# Designing an antibody Fv against EEF2KMT

The target is protein-lysine N-methyltransferase EEF2KMT isoform X1 from Nicrophorus vespilloides.

Target sequence: MCDKQLEVIKKQFFCGVPVTEIDWKDFLEHLSWEDQELFIQQTVDSSDNILHPLRVSYQKAFVKYVLDRLGTSEAVHDVVYNAFGRLVATPNTGDSFKHYRVSEQLNLILKENANFISEGTTGLCTWQAGIALAEWCVQNQEIFKGKTLHLAQKLRKS

Starting Fv: VH: EVQLQQSGAELVRPGASVKLSCTASGFTVTSNPMHWVKQRPEQGLEWIGRIYLRLGRIEYDPSFQGKATITADTSSNTAYLELSSLTSEDTAVYYCTRIKNRPRYLDVYWGQGTSVTVSS VL: DIQMTQSPASLSASVGETVTITCRASGNIKNFLAWYQQKQGKSPQLLVYNTNKLADGVPSRFSGSGSGTQYSLKINSLQPEDFGSYYCQHITPKGPLTFGGGTKLEVK

A model of the two together, with the target as the first chain:
């Protein structure tokens, strides 16, 4: 398993990049069942996602994509099936989050309105807006040094 | 090229302990599960256990719990099997192997084996 | 824990014969089964994995089959180099990854 590609996929997962737009390359084609367990532990079953979950429907789509690419049950670790089953049984309600790892010391966690609907509104996409905010934070890192920022729709500056 | 090089033959007394080594080349023991297998003279293969450092996993067959201790050293790229309280039942060849189930094939590599003789 | 029962324990056959070795699992192993060949004084070598997939370089006279709890290794038209010991192993993600008791294939 390529550790460099794993970190790319993790960053894209946590900030909610659409699953088909994630830079998979050949990552899933070579993922051993031991490394499948690690992959699930570092994405949908990670403490970061448990504490500040991404939208349940996104997580379901992510694991479904992984299952479809791993093939038959002969090559799939039970942990992947268990994660999918947990997500299927989880109501798609409550708050959801996206995570932007700006640096080793700065992790932005954006809380999103559960009623936010991307109904084809031009120019608005939460993961793109989050990336733009993360780029701004990289350019202004001294303001946020050593902090985790929880942003809601009520971000106000004096 | 992938290779597993095991330590040399051991002649030990009952009640003692022995520590066998398995040094990997062509891959790292940190990111690959390492297994140990026992084969007594004229007998079959017995799975002892495995270590996978990435998951923090060390797992043993129940019949080897308390007998075997599996460790690994990332700096020397070496897995170890320690056997305690040796008896004549522990006289065997011990193999290290890398078993990794991938979506399209099974990766399996075996070391050459280490003979352990427990003699009173 | 899953136990593997392999039969026969020993088998005598002539070059050119076809032989079959069987393994029974104590629980469903979902086709996660490997077959190994071991020559005297050598390490085991993988022949078949996931029930019916041949490892690289293994002649097509070897074939595996089965499902659920019953699995077989078939060797068509035995060659002199095929004599030795054979073992099955379940390779399910959950351990222990137990072996069958083995089959010693000897020349008649």
């Amino acid at each position: 398993m390529c550790d460099k590609q794993l970190e790319v996929i993790k960053k894209q997962f946590f900030c909610g990049v659409p699953v088909t737009e994630i830079d998979w390359k050949d990552f899933l084609e070579h993922l051993s069942w031991e490394d499948q367990e690690l992959f699930i532990q570092q994405t949908v079953d990670s403490s970061d996602n448990i504490l500040h979950p991404l939208r349940v429907s996104y997580q379901k789509a992510f694991v479904k994509y992984v299952l479809d690419r791993l093939g038959t049950s002969e090559a799939v670790h039970d942990v992947v099936y268990n994660a999918f089953g947990r997500l299927v049984a989880t109501p798609n309600t409550g708050d959801s989050f996206k995570h932007y790892r700006v640096s080793e010391q700065l992790n932005l966690i954006l809380k999103e309105n559960a009623n936010f609907i991307s109904e084809g509104t031009t120019g608005l996409c939460t993961w793109q807006a989050g990336i733009a905010l993360a780029e701004w934070c990289v350019q202004n890192q001294e303001i946020f040094k050593g902090k985790t920022l929880h942003l809601a729709q009520k971000l106000r500056k004096s | 090229e992938v290779q597993l090089q095991q330590s040399g033959a051991e002649l030990v007394r009952p009640g003692a302990s022995v520590k066998l080594s398995c040094t990997a080349s062509g891959f790292t023991v940190t990111s690959n599960p390492m297994h140990w297998v026992k084969q007594r003279p004229e007998q079959g293969l017995e799975w002892i256990g495995r270590i996978y450092l990435r998951l923090g996993r060390i797992e043993y067959d129940p019949s080897f719990q308390g007998k075997a201790t599996i460790t690994a050293d990332t700096s020397s790229n070496t897995a170890y099997l320690e056997l305690s309280s040796l008896t004549s039942e522990d006289t065997a060849v011990y193999y290290c192997t890398r078993i990794k189930n991938r979506p399209r094939y099974l990766d399996v590599y075996w070391g050459q084996g280490t003979s352990v003789t427990v003699s009173s | 824990d899953i136990q593997m029962t392999q039969s026969p324990a020993s088998l005598s056959a002539s070059v050119g014969e076809t032989v079959t070795i069987t393994c029974r699992a104590s629980g469903n192993i979902k086709n996660f089964l490997a077959w190994y060949q071991q020559k005297q004084g050598k390490s085991p070598q993988l022949l078949v994995y996931n029930t019916n997939k041949l490892a690289d370089g293994v002649p097509s006279r070897f074939s595996g089959s089965g499902s659920g709890t019953q699995y077989s290794l078939k060797i068509n038209s035995l060659q002199p180099e095929d004599f030795g010991s054979y073992y099955c192993q379940h390779i399910t993600p959950k351990g222990p990854l137990t072996f069958g008791g083995g089959t010693k294939l000897e020349v008649k």

All structures and binding effects here are computational predictions, and none has been measured experimentally.

## CDR-H2 and the acidic helix

What does H:L55R do to a leucine that lies against target E37 and L38? (H: and L: mark the binder's heavy and light chains, each numbered sequentially; target residues have no prefix.)

Result: Predicted affinity is lower than for the baseline, the best design so far, so the mutation is dropped. No reliable pose emerges. Despite the nearby acid, this spot may need leucine's hydrophobic packing more than a positive charge.

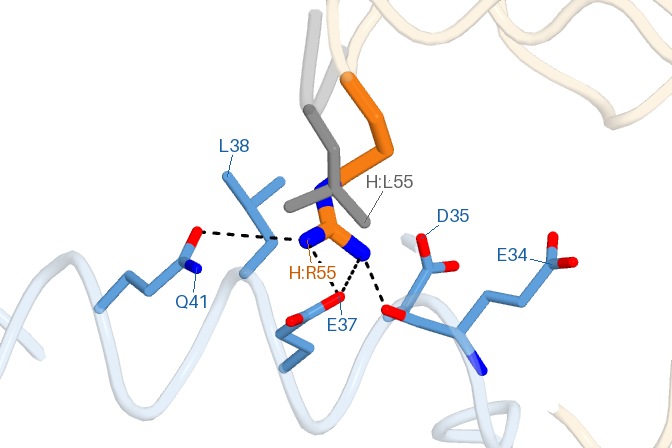
H:L55R near target E37 and L38, with the old side chain gray, the new one orange and target residues blue. Each close-up shows one of several predicted models, with close polar atoms joined by dashes; only those that persist from model to model count as bonds in the text.

How do H:Y52H, H:L55H and H:I99H fare together? H:Y52 touches E34 and hydrogen-bonds to D35, H:L55 meets E37 and L38, and H:I99 has no consistent target contact.

Result: The design scores below the baseline and is discarded. Its placement is uncertain. Histidine may lack tyrosine's reach and leucine's greasiness, but the effects cannot be separated.

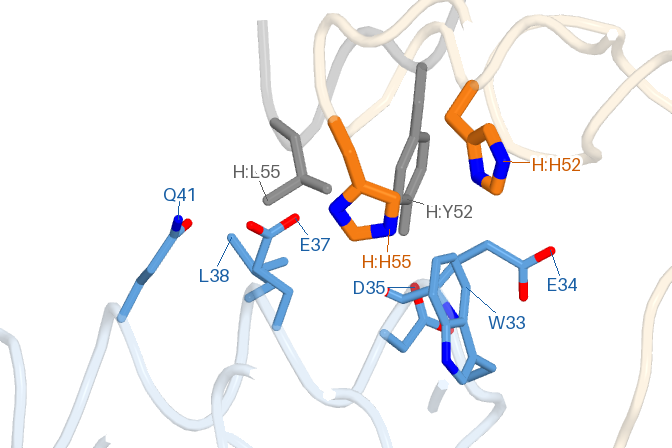
H:L55H and H:Y52H beside target E34, D35, E37 and L38.

H:R54 forms salt bridges with D3 and D35 and leans on L38. What follows from H:R54Y?

Result: The mutation is predicted to be harmful, so arginine stays. The new contacts are unresolved, though losing a positive charge between aspartates is a plausible cost.

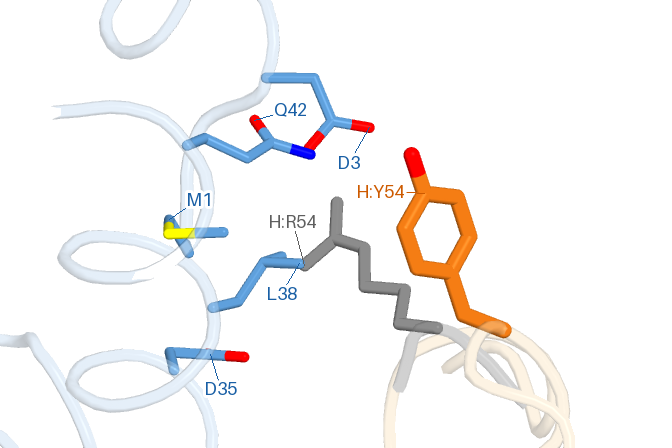
H:R54Y laid onto the earlier design's pose, near target D3, D35 and L38.

## The loops around target W33 and E74

What happens with H:N101W, H:P103F and L:P93G? H:N101 touches W33 and shares a backbone hydrogen bond with it. H:P103 rests on target E29, H30 and L31, and L:P93 on target W33 and H77.

Result: The combination underperforms in silico and is dropped, with no dependable pose to inspect. Replacing the prolines may loosen the loops, although no single mutation can be blamed.

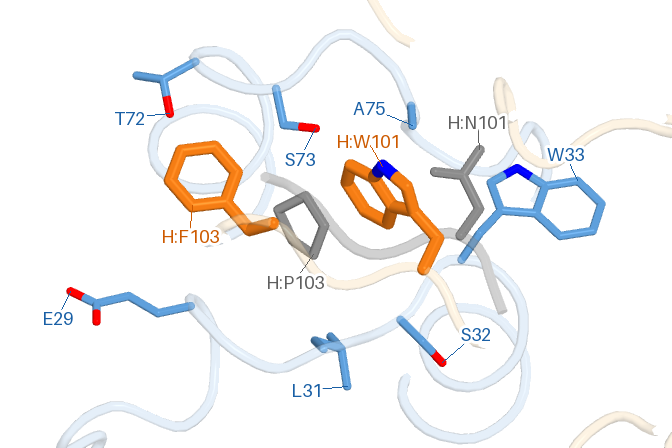
H:P103F and H:N101W near target E29, L31 and W33.

L:F32 sits against E74. Does adding a hydroxyl through L:F32Y matter?

Result: The mutation is predicted to be harmless, scoring about level with the baseline, which keeps phenylalanine. Tyrosine touches W33 and E74 and hydrogen-bonds to the backbone of S73 and E74. Those bonds may only repay the cost of removing water from the hydroxyl.

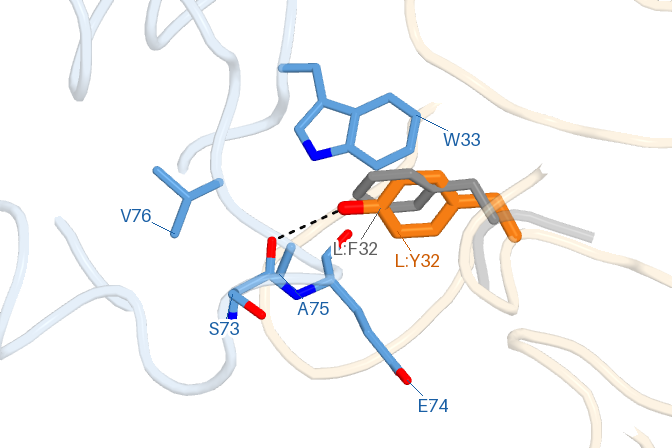
L:F32Y beside target W33, S73 and E74.

## The heavy chain along target E29 to L38

How does an aromatic ring, introduced by H:L55F, suit leucine's place against E37 and L38?

Result: This design is inferior by the score, and leucine remains. Its binding geometry is unclear. Since arginine also scores lower, the site probably favors a compact aliphatic shape.

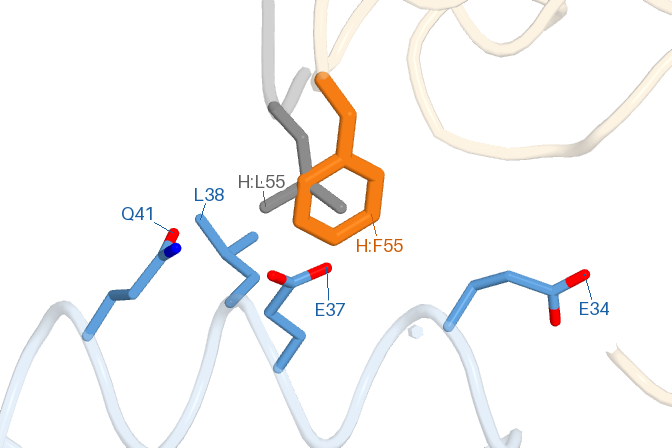
H:L55F near target E34, E37, L38 and Q41.

H:P103G removes the ring that contacts target E29, H30 and L31. What is the effect?

Result: Predicted affinity is lower, so proline is kept. No pose can be trusted, but glycine plausibly gives up both packing surface and loop stiffness.

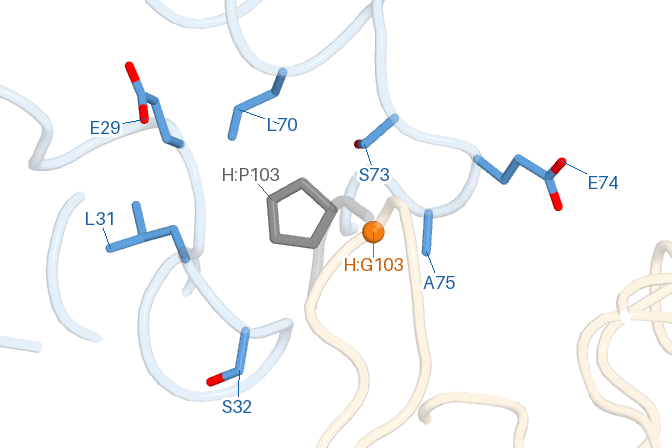
H:P103G beside target E29, L31 and S32.

What comes of combining H:R57Y, H:I99Y and H:N101V? H:R57 pairs with the charge of E37, H:I99 lacks a steady target partner, and H:N101 meets W33 through packing and a backbone hydrogen bond.

Result: The design scores far below the baseline and is set aside. It cannot be placed reliably. Loss of the salt bridge may contribute, as may loop strain from the other mutations.

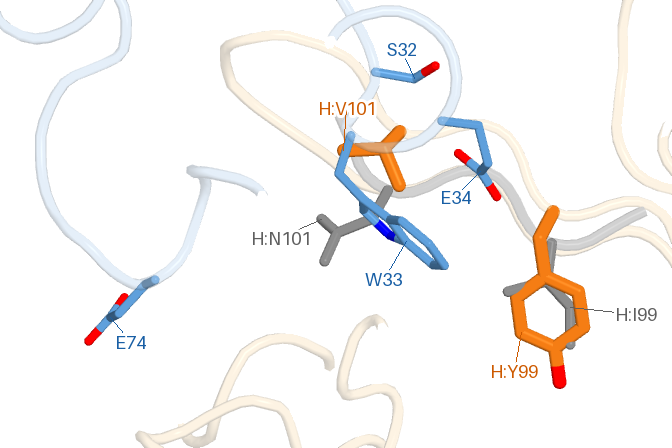
H:N101V and H:I99Y laid onto the earlier design's pose, near target S32, W33 and E34.

H:Y52 lies against E34 and hydrogen-bonds to D35. What if H:Y52F deletes its hydroxyl?

Result: The variant underperforms in silico, leaving the baseline unchanged. Its contacts are uncertain, but phenylalanine's inability to make the side-chain bond to D35 is a likely cause.

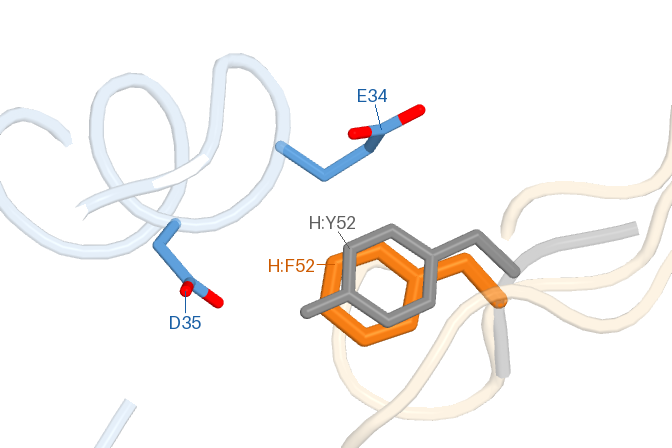
H:Y52F beside target E34 and D35.

How does H:N101F fare on its own, replacing the asparagine that touches W33 and bonds to its backbone?

Result: Predicted affinity is much higher, and this design becomes the baseline. H:F101 keeps the backbone bond but no longer packs against W33, while L:K94 now touches W33 and forms a salt bridge with D78. The ring's own contacts do not explain the gain; it may help indirectly by settling the neighboring loops.

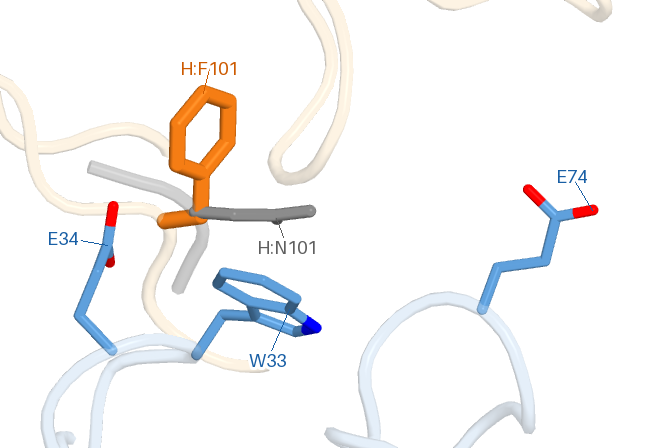
H:N101F near target W33, E34 and E74.

With H:F101 in place, what does H:Y52F do? The tyrosine still contacts E34 and hydrogen-bonds to D35.

Result: It scores below the new baseline, so tyrosine stays. H:F52 retains the E34 contact but loses the D35 bond. Elsewhere, H:F101 gains a backbone hydrogen bond to E34, and H:L55 loses touch with E34. The hydroxyl appears to matter in both backgrounds.

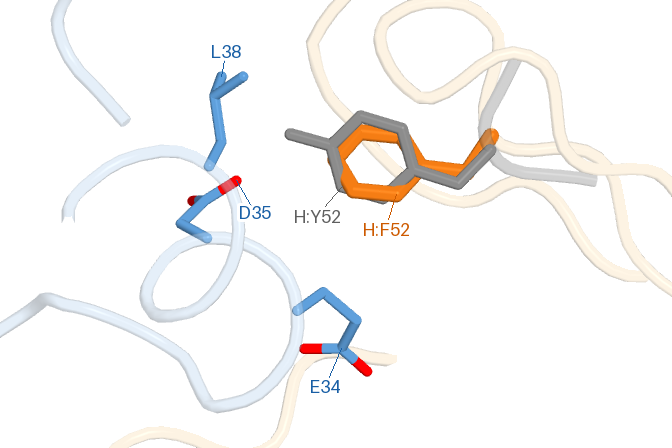
H:Y52F near target E34, D35 and L38.

What about H:L55F, H:F101P and H:P103D together? In this baseline, H:L55 touches E34 and L38, H:F101 bonds to the W33 backbone, and H:P103 meets target E29, H30 and L31.

Result: The set is predicted to be very harmful and is rejected, with no credible pose. Proline lacks an amide hydrogen and could disrupt the backbone pairing, aspartate might repel E29, and H:L55F has already scored lower alone. Their shares are unknown.

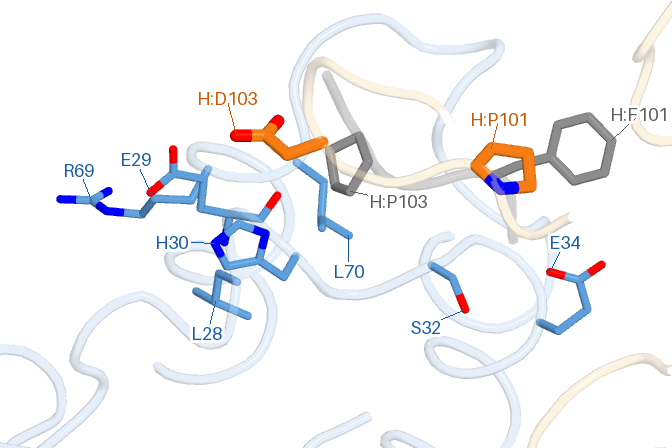
H:P103D and H:F101P laid onto the earlier design's pose, near target E29, H30, S32 and E34.

## CDR-L3 and the heavy-chain loops

How do H:P33T, H:R102V and L:T92H affect the design? H:P33 rests on E34, H:R102 touches target H30 and hydrogen-bonds to its backbone, and L:T92 makes no lasting target contact.

Result: The design outperforms the baseline in silico, and all three mutations carry forward. H:T33 hydrogen-bonds to E34, H:V102 lies against target H30 and S32, and L:H92 just grazes E74. H:R57 gains a salt bridge to E34, and L:K30 gains packing and a salt bridge with E74. Meanwhile H:K100 loses its D35 salt bridge, and H:P103 leaves target E29 and H30. Better pairing with the glutamates may outweigh these losses, but no mutation earns individual credit.

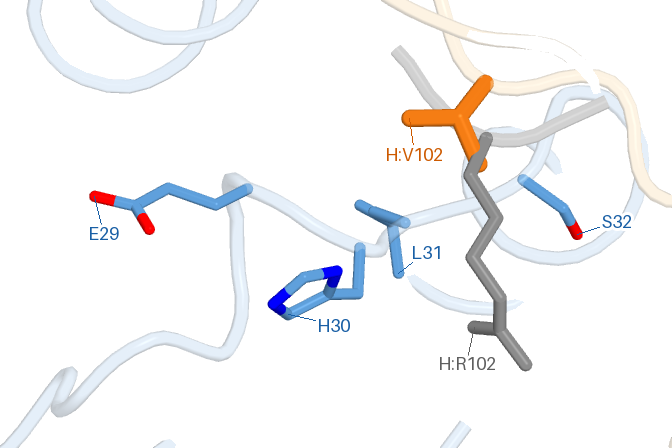
H:R102V beside target E29, H30, L31 and S32.

L:I91 has no regular contact with the target. What does the smaller, more polar side chain of L:I91T do?

Result: This design is superior by the score and is adopted. L:T91 makes no steady contact either. However, H:S31 gains a hydrogen bond to D3, H:R57 switches its salt bridge from E34 to E37, and H:L55 loses its E34 contact. The effect is probably indirect, perhaps a shift in how the loops sit.

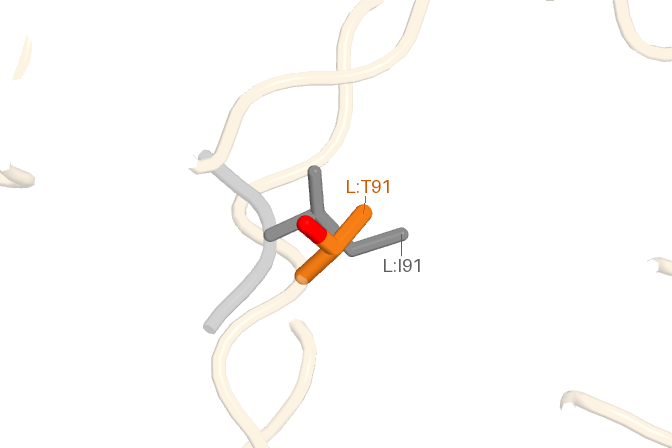
L:I91T, with no target residue close enough to be drawn.

## The interface as a whole

The best design overall carries H:P33T, H:N101F, H:R102V, L:I91T and L:T92H. Its interface is modelled with confidence, and its predicted affinity is far higher than that of the starting Fv.

Final Fv: VH: EVQLQQSGAELVRPGASVKLSCTASGFTVTSNTMHWVKQRPEQGLEWIGRIYLRLGRIEYDPSFQGKATITADTSSNTAYLELSSLTSEDTAVYYCTRIKFVPRYLDVYWGQGTSVTVSS VL: DIQMTQSPASLSASVGETVTITCRASGNIKNFLAWYQQKQGKSPQLLVYNTNKLADGVPSRFSGSGSGTQYSLKINSLQPEDFGSYYCQHTHPKGPLTFGGGTKLEVK

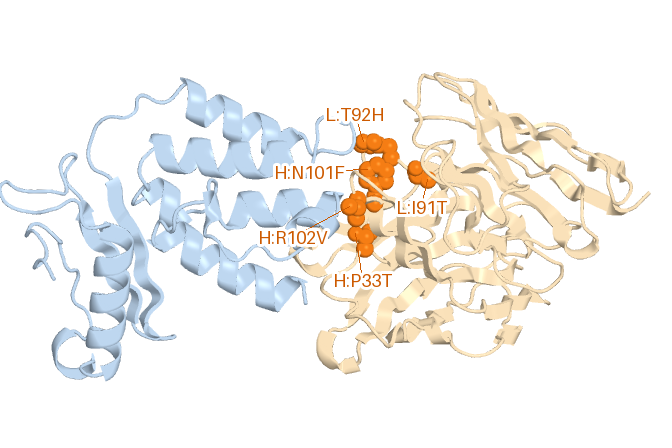
The whole final complex, with the target pale blue, the binder pale orange and side chains that differ from the start as orange spheres.

Around the acidic helix, the predictions favor hydrogen-bond donors and positive charges: the H:Y52 hydroxyl for D35, H:T33 for E34, H:R54 for D3 and H:R57 for E37. Among them belongs a compact aliphatic side chain, H:L55, against E37 and L38. Single mutations support H:Y52, H:R54 and H:L55 most directly.

In CDR-H3, they favor phenylalanine at H:101, which in the final model bonds to the W33 backbone and touches A75. Beside it, nonpolar H:V102 covers target H30 to S32, and rigid H:P103 meets A75. The light chain surrounds W33 with L:H92, L:P93 and L:K94, and supplies positive partners for E74 (L:K30) and D78 (L:K94). Away from the contacts, threonine is preferred to isoleucine at L:91.

The predictions argue against removing the H:52 hydroxyl, trading H:R54 for tyrosine, enlarging H:L55 or putting glycine at H:103. They also caution against choosing a mutation only for its added contacts, since those of L:F32Y leave predicted affinity about the same.